Mutations in a minibinder against a bacterial PaaI family thioesterase

The target is a bacterial PaaI family thioesterase with the sequence: MNEKAPQVDYTALRNFANQVPMYKLIGMEVIDVGPGYSRFRLPFRKELTQPFGVMHGGALASVADSAVAIALWGLLGADKIFTTIEMKINYIAPVGSGEVIAEGKIIHCGRRTAIGDVTVKDQNDRLVAKCLATYIILPAENSSAAPPIWKGNS

The starting design is a 70-residue minibinder: GPLKPLDEAERRAAFNFLPRGIVQPGGDPRELKRQAEEIQARLSLQEPPDVFLRAAAKMLLDQLDARIAQ

Predicted starting complex, target first:
């Protein structure tokens, strides 16, 4: 029995993910999350621009990577630690106003690795960027350091 | 013993405990509440403040209070 996928409260996950300081700093918001699926919103702001006045590729890369991470969190729950080991992003069209929507889907999830596919579009459904990212998965209890188990009061 | 800030190992343990409780509800909500309250109290002693863990502790306690009230 694999038997049992973790029971994840997706409303709680969405609300918690929106407390991530990096998401607040860049201005990106999780607007949907499910098992292996996520959707982020990232409004254009001039602070996110590159020297020619359009949204910096780094901001797009950040929202794409985060879309994979949250989608994977929705699939695996909090029992495992995971992190990006590789990503490739193609920047297809500039963003000079409005917002982008990043849609992340986990397309492969093995015991040790996961692959996420991200499509980033503007509010007119124009393709802005496309990303593929690979994550390594570790059980939370078997991190490279001793497992961080809360013991409670001393 | 006297209340003191979390050390580095305890901060890591709290970072594992709090999100798990938030996104995967389960276990004894009263025991989890006692643990989350201890974490919250000790986070209040951290300098500089750990804004993210404080938010996580509050979120978990709000959820646990709702579960206990049911």
């Amino acid at each position: 029995m694999n038997e049992k996928a973790p029971q994840v409260d997706y409303t709680a996950l969405r609300n918690f993910a929106n407390q991530v300081p990096m998401y607040k700093l860049i201005g990106m918001e999780v607007i949907d999350v499910g098992p292996g699926y996520s959707r982020f919103r990232l409004p254009f702001r001039k602070e996110l621009t590159q020297p020619f006045g359009v949204m910096h590729g780094g901001a797009l890369a950040s929202v794409a990577d985060s879309a994979v991470a949250i989608a994977l969190w929705g699939l695996l729950g909090a029992d495992k630690i995971f992190t990006t080991i590789e990503m490739k992003i193609n920047y297809i069209a500039p963003v000079g106003s409005g917002e982008v929507i990043a849609e992340g889907k986990i397309i492969h999830c093995g015991r040790r690795t996961a692959i996420g596919d991200v499509t980033v579009k503007d509010q007119n459904d124009r393709l802005v960027a496309k990303c593929l990212a690979t994550y390594i998965i570790l059980p939370a209890e078997n991190s490279s350091a001793a497992p961080p188990i809360w013991k409670g009061n001393s | 013993g006297p209340l003191k800030p979390l050390d580095e190992a305890e901060r890591r343990a709290a970072f594992n405990f709090l999100p798990r409780g938030i996104v995967q509800p389960g276990g004894d909500p009263r025991e989890l509440k006692r643990q989350a309250e201890e974490i919250q109290a000790r986070l209040s002693l951290q300098e500089p403040p750990d804004v993210f863990l404080r938010a996580a502790a509050k979120m978990l306690l709000d959820q646990l209070d709702a579960r206990i009230a049911q």

All structures are computed, and changes in binding reflect how a predictive model rates each variant's interface, not measurements.

(1) The first candidate carries P25N/E38Q/R42A, and its predicted effect relative to the starting design is negative. Originally, binder P25 rests against target D9, binder E38 meets target W150, G152 and N153 and hydrogen-bonds to the N153 backbone, and binder R42 grazes target W150. The mutant cannot be placed reliably, so the responsible mutation is unknown. The starting design remains the incumbent.

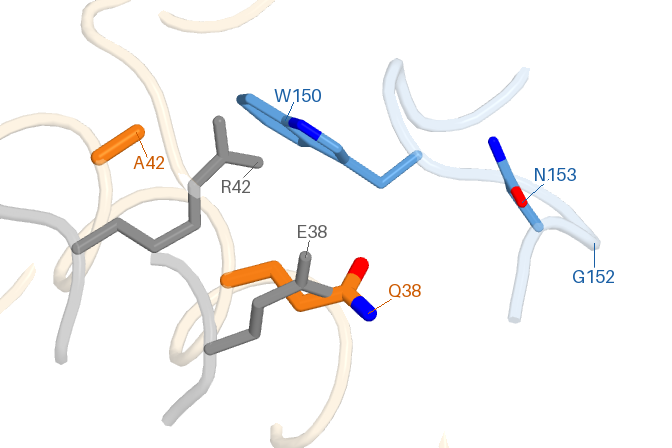
E38Q and R42A near target W150, G152 and N153, with old side chains in gray, new ones in orange and target residues in blue. Only one of the repeated predictions is pictured each time, with dashes for its possible hydrogen bonds; the text follows the consensus of the predictions, so the two can differ.

(2) V23H/Q35I has a negative predicted effect. In the incumbent, binder V23 on helix 1 touches target L13 and forms a backbone-to-backbone hydrogen bond with target D9, while binder Q35 on helix 2 lies against target W150. A larger, polar histidine may suit the leucine surface poorly, but the mutant's position is too uncertain to confirm this.

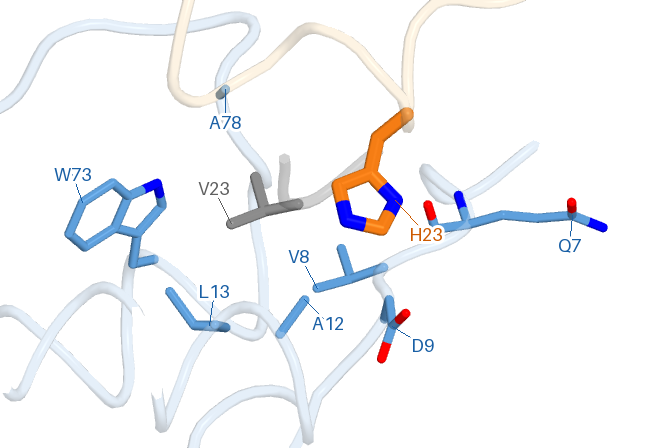
V23H, superimposed on the incumbent's pose, among target V8, D9, L13 and W73.

(3) For E38D/M59Q, the predicted effect is negative. Aspartate shortens the binder side chain that reaches the backbone of target N153. Glutamine puts a polar amide on helix 3, where methionine covers target N15 and F16. Either could cost contact, although no dependable complex emerges to show it.

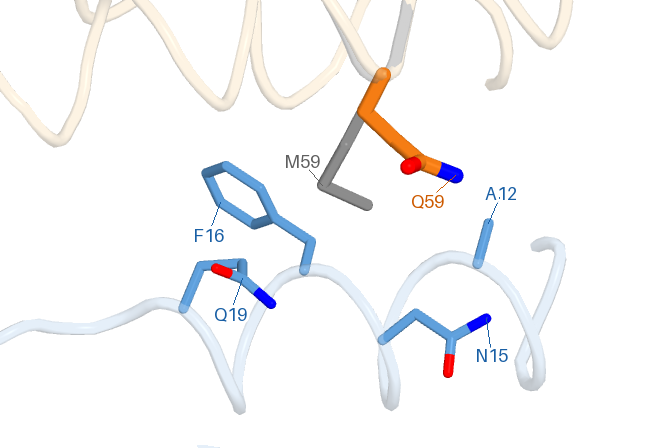
M59Q, overlaid on the incumbent's pose, beside target A12, N15, F16 and Q19.

(4) N16S/I22Y/V23T, all on helix 1, gives a negative predicted effect. Binder N16 only skims target P148, but binder I22 sits against target A12 and F16, and binder V23 against target L13. Hydroxyl-bearing replacements may be a poor match for this nonpolar patch. Their own contacts are unresolved, and the starting design is kept.

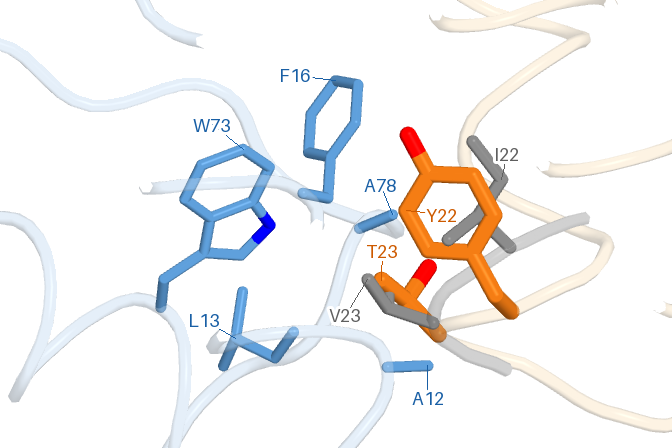
V23T and I22Y, superimposed on the incumbent's pose, with target A12, L13, F16 and W73.

(5) With N16R/V23I/Q24Y, the predicted effect is positive. In the loop after helix 1, binder Y24 preserves glutamine's hydrogen bonds to target D79 and the A78 backbone while also reaching target P6 and V8. Binder I23 retains valine's contacts and adds target G77 and A78. Binder R16 merely brushes target A140, E141, S143 and P148, and binder E38 loses its packing against target W150. Broader coverage around positions 23 and 24 may explain the gain, though no mutation is isolated. All three pass into the new incumbent.

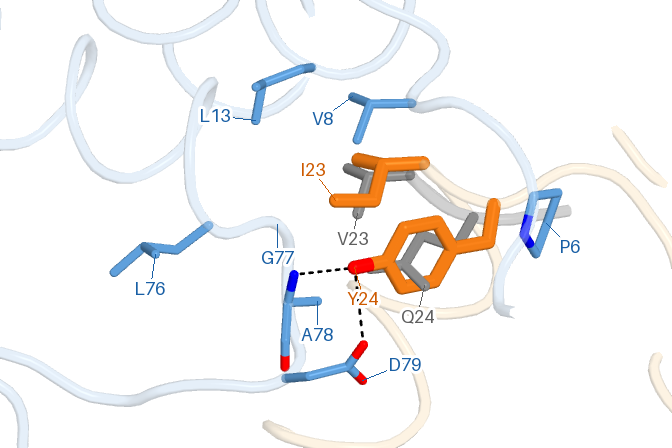
Q24Y and V23I with target P6, V8, L13, G77, A78 and D79.

(6) P19N/R20K/I23V has a strongly positive predicted effect. Where binder P19 touches only target F16, N19 also meets target W73 and A78 and hydrogen-bonds to W73. Binder K20 lies against target A78, giving up arginine's salt bridge to target D79. The restored binder V23 contacts target V8 and L13 and keeps its backbone bond. Elsewhere, binder F15 gains target F16, and binder Y24 gains target G77. The asparagine's hydrogen bond is a plausible contributor, as is removing a proline from a helix, but the credit belongs to the set. This candidate becomes the incumbent.

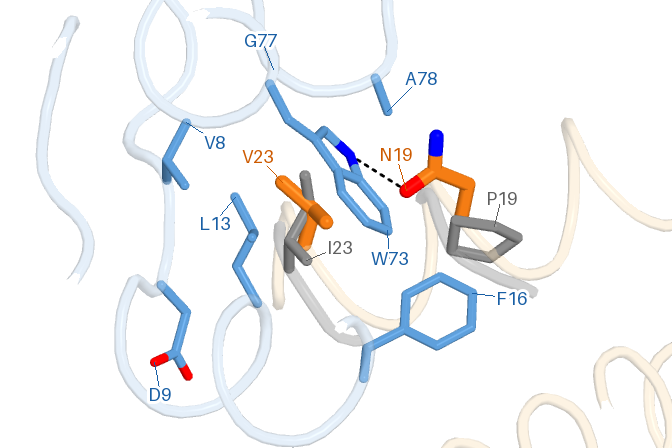
I23V and P19N among target V8, D9, L13, F16, W73 and A78.

(7) The predicted effect of Q35I/F52N is strongly negative. On helix 3, binder F52 spans target F16, Q19, V20 and P21, whereas asparagine reaches only P21. Binder I35 still meets target W150. Target Q19 exchanges contact with binder A55 for binder M59, and binder E10 loses target I149. Removing the aromatic ring from a largely nonpolar surface seems the likelier cause.

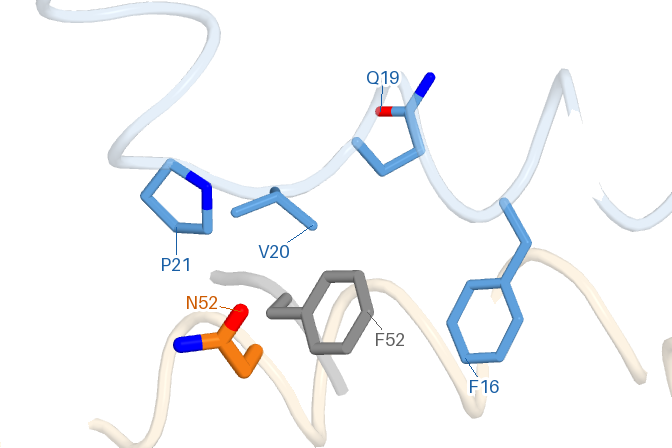
F52N facing target F16, Q19, V20 and P21.

(8) A14S/R16Q/I39L yields a negative predicted effect. Binder A14 fits against target W150, which the more polar serine only grazes, while binder L39 maintains isoleucine's contact with that tryptophan. Binder position 16 shifts from target E141 to A140. Looser packing around the tryptophan or the loss of a positive charge near the glutamate could account for the result.

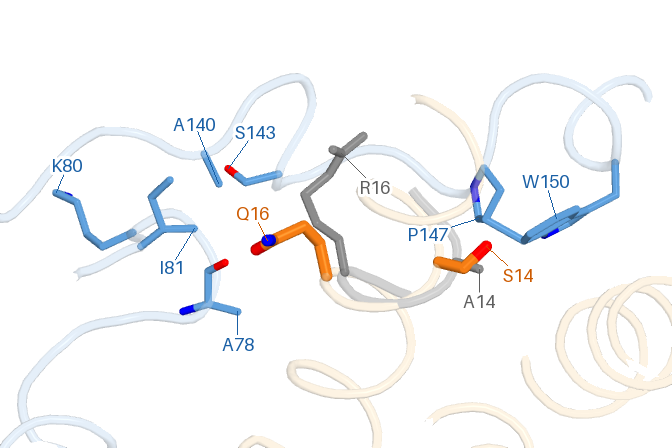
R16Q and A14S with target residues including A140, S143, P147 and W150.

(9) A14D/I22M/M59S produces a large negative predicted effect, and the model finds no trustworthy arrangement of the chains. In the incumbent, binder A14 adjoins target W150, and binder I22 and M59 both touch target F16. A charge beside the tryptophan is probably unfavorable, and serine offers the phenylalanine much less surface than methionine does, but these effects cannot be separated.

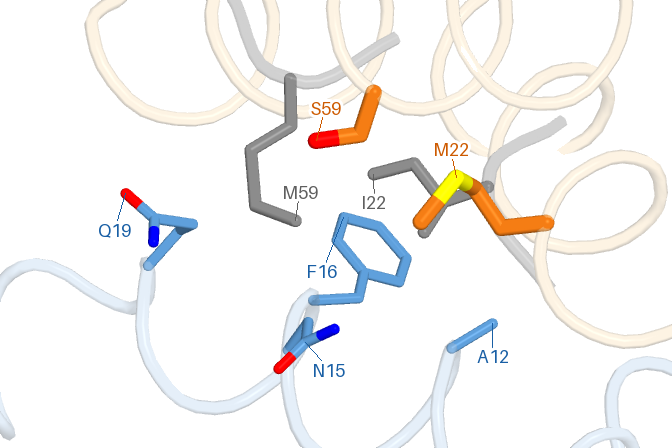
I22M and M59S beside target A12, N15, F16 and Q19.

(10) For K20E/E38Q/F52L, the predicted effect is strongly negative. Binder K20 contacts target A78, so reversing its charge may repel the neighboring D79. Leucine at binder position 52 stays hydrophobic but lacks the broad ring that covers target F16, Q19, V20 and P21. Binder E38 has only a glancing contact with target I149 to lose. These readings are tentative because the mutant's placement is uncertain.

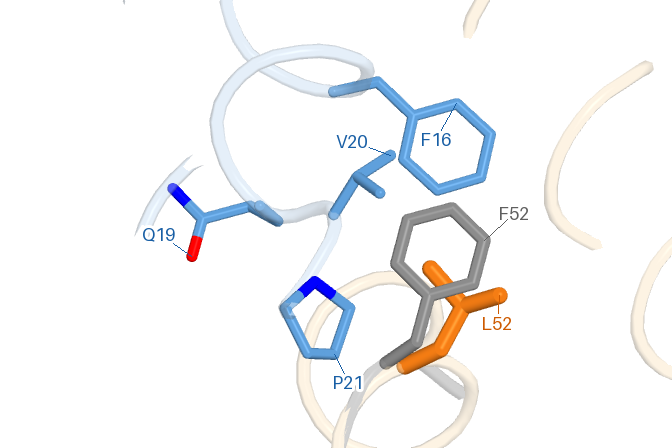
F52L, overlaid on the incumbent's pose, with target F16, Q19, V20 and P21.

(11) L6K/E38D/F52W has a large negative predicted effect. Binder W52 keeps all of phenylalanine's partners and adds target W73. However, binder positions 6 and 38 lose their faint contact with target I149, and binder A14 and Q35 no longer press against target W150. The bulkier ring may shift the binder, or the other mutations may unsettle the W150 site directly. Added contact at one position evidently need not improve the whole interface.

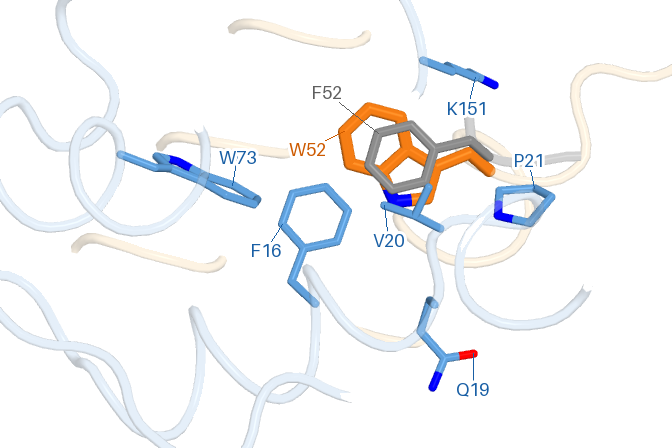
F52W among target F16, Q19, V20, P21 and W73.

(12) With V23F/Y24F/R34E, the predicted effect is strongly negative, and no reliable complex is obtained. Phenylalanine may be too large where binder V23 fits against target V8 and L13. At binder position 24, losing the hydroxyl could remove hydrogen bonding to the target's A78–D79 loop. Binder R34 has no persistent target contact, though its charge reversal could act indirectly.

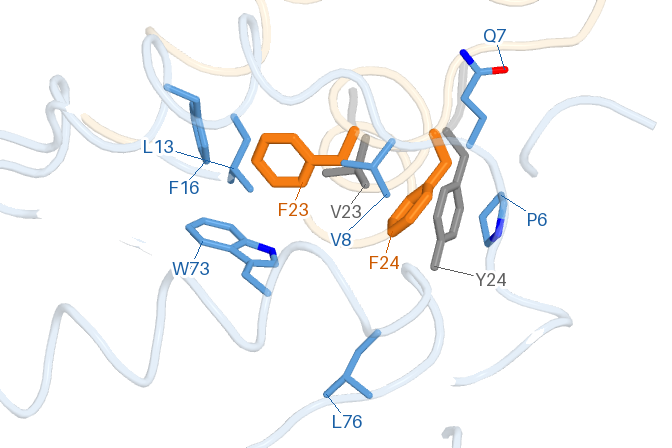
Y24F and V23F near target P6, V8, L13, F16 and W73.

(13) A13I/R16A/Y24D is strongly negative in its predicted effect. Binder D24 loses tyrosine's packing and hydrogen bonds and places a negative charge close to target D79, making repulsion a likely contributor. Binder A16 gives up arginine's contact with target E141. Binder I13 still touches target W150, but the adjacent A14 no longer does, and binder P25 loses target D9.

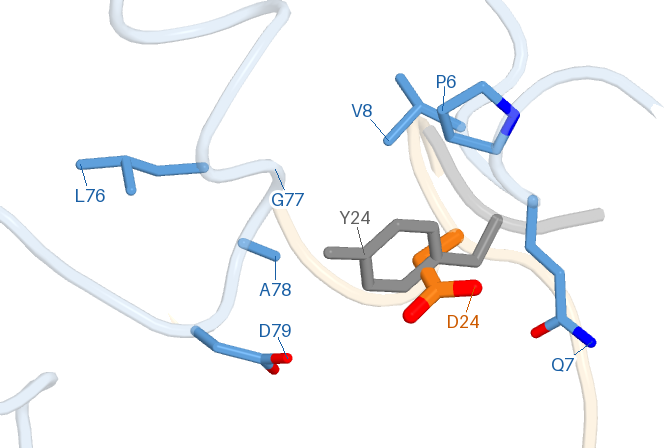
Y24D with target P6, V8, G77, A78 and D79.

(14) Y24D/E38D/A56L also has a strongly negative predicted effect. Aspartate again replaces the binder tyrosine that bonds to target D79, and leucine may crowd target F16 where binder A56 fits on helix 3. Binder E38 only brushes target I149 beforehand. The mutant's contacts cannot be assigned, but the result is consistent with an acid being unsuitable at position 24.

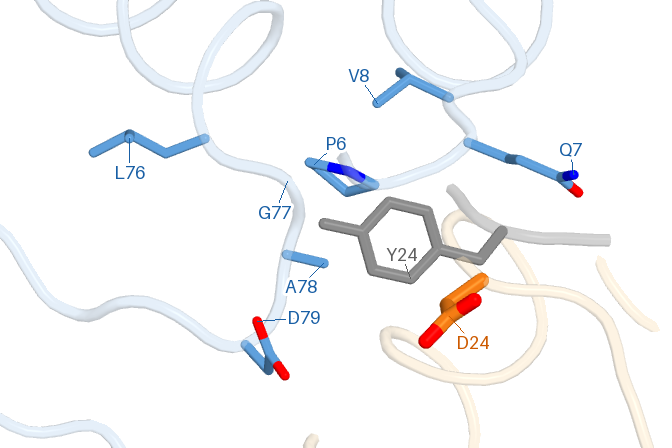
Y24D beside target P6 to V8 and L76 to D79.

(15) The predicted effect of N19A/V23I is negative. Binder A19 keeps contact with target F16 but loses W73 and A78, including the hydrogen bond. Binder I23 trades target V8 for G77 and A78. Binder K20 gains a salt bridge to target D79, and binder E10 gains target W150, without offsetting the change. Because isoleucine is also present in the favorable candidate 5, the lost asparagine is the more likely cause, though this is not isolated. Candidate 6 remains the incumbent.

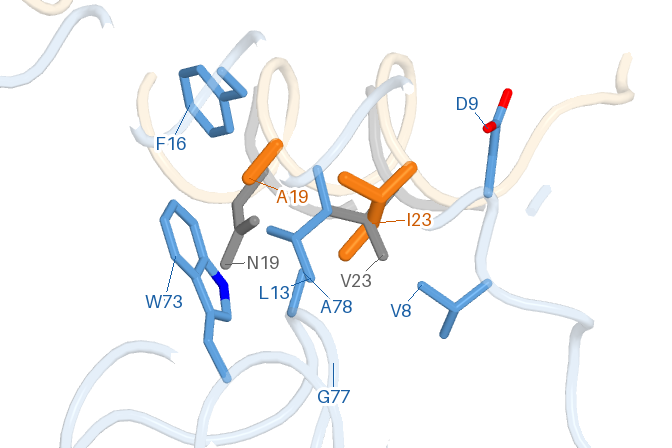
V23I and N19A among target V8, L13, F16, W73, G77 and A78.

(16) Y24Q/A56G has a positive predicted effect. Binder Q24 gives up tyrosine's packing and its bond to target D79, keeps the hydrogen bond to the target A78 backbone, and bonds through its own backbone to target N153. Binder G56 only skims target F16, and binder N19 loses its packing there. Meanwhile, binder K20 forms a salt bridge with target D79, and binder V23 gains target W73. The interface may settle into a better fit, but these mixed changes do not clearly explain the gain. Both mutations are kept.

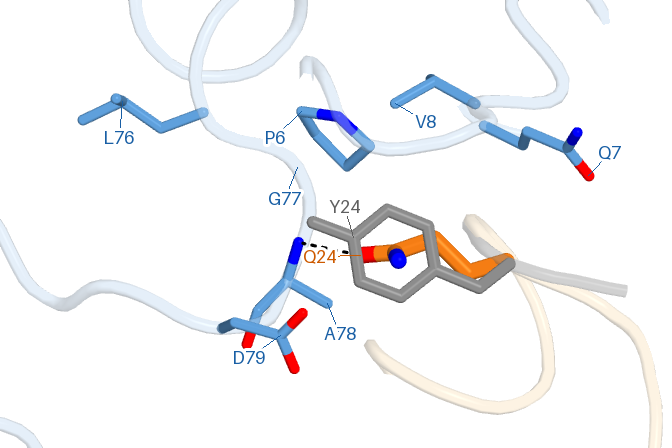
Y24Q with target P6, V8, G77, A78 and D79.

Candidate 16 is the best design overall, and its interface is modelled with confidence. Positions 23 and 24 have returned to their original residues, leaving N16R/P19N/R20K/A56G, with a strongly positive predicted effect relative to the start. Its sequence is: GPLKPLDEAERRAAFRFLNKGIVQPGGDPRELKRQAEEIQARLSLQEPPDVFLRAGAKMLLDQLDARIAQ

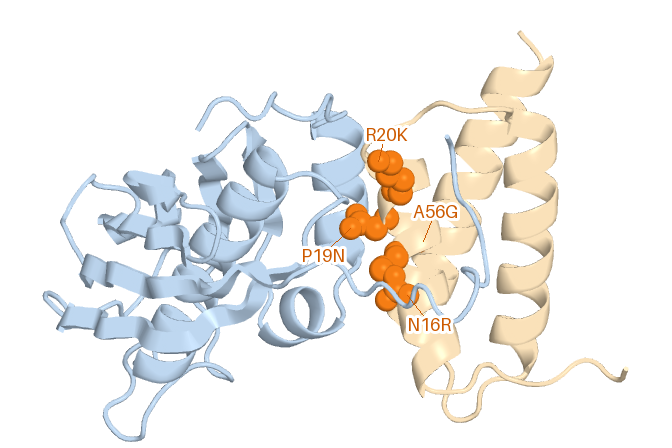
The whole final complex, with the target in pale blue, the binder in pale orange and side chains that differ from the start as orange spheres.

The predictions favor a binder that surrounds two aromatic target residues, F16 and W150, with mostly nonpolar side chains. Binder F15, I22, F52 and M59 cover F16, with F52 extending over target Q19, V20 and P21. Phenylalanine appears to be the best fit at position 52: candidates with asparagine, leucine or tryptophan all fare much worse, although each carries other mutations. Target W150 is enclosed by binder L6, A13, A14, F17, Q35, E38 and I39, and the favored designs keep small alanines at positions 13 and 14.

Around target W73, A78 and D79, the predictions favor polar partners. These are an asparagine at binder position 19 to bond with W73, a positive charge at 20 near D79, and glutamine or tyrosine at 24 to bond with the A78 backbone. Position 23 suits a compact hydrophobic residue, valine in the best design, whose backbone pairs with target D9. Binder R16 and G56 accompany improvements, but neither is a main contact in the final model.

The changes to avoid, all inferred from combined mutations, are acids at binder positions 20 and 24, polar residues at 14, 52 and 59, and aromatic side chains at 22 and 23. The predictions also disfavor extra contact on the F16 side when it comes with looser packing around target W150.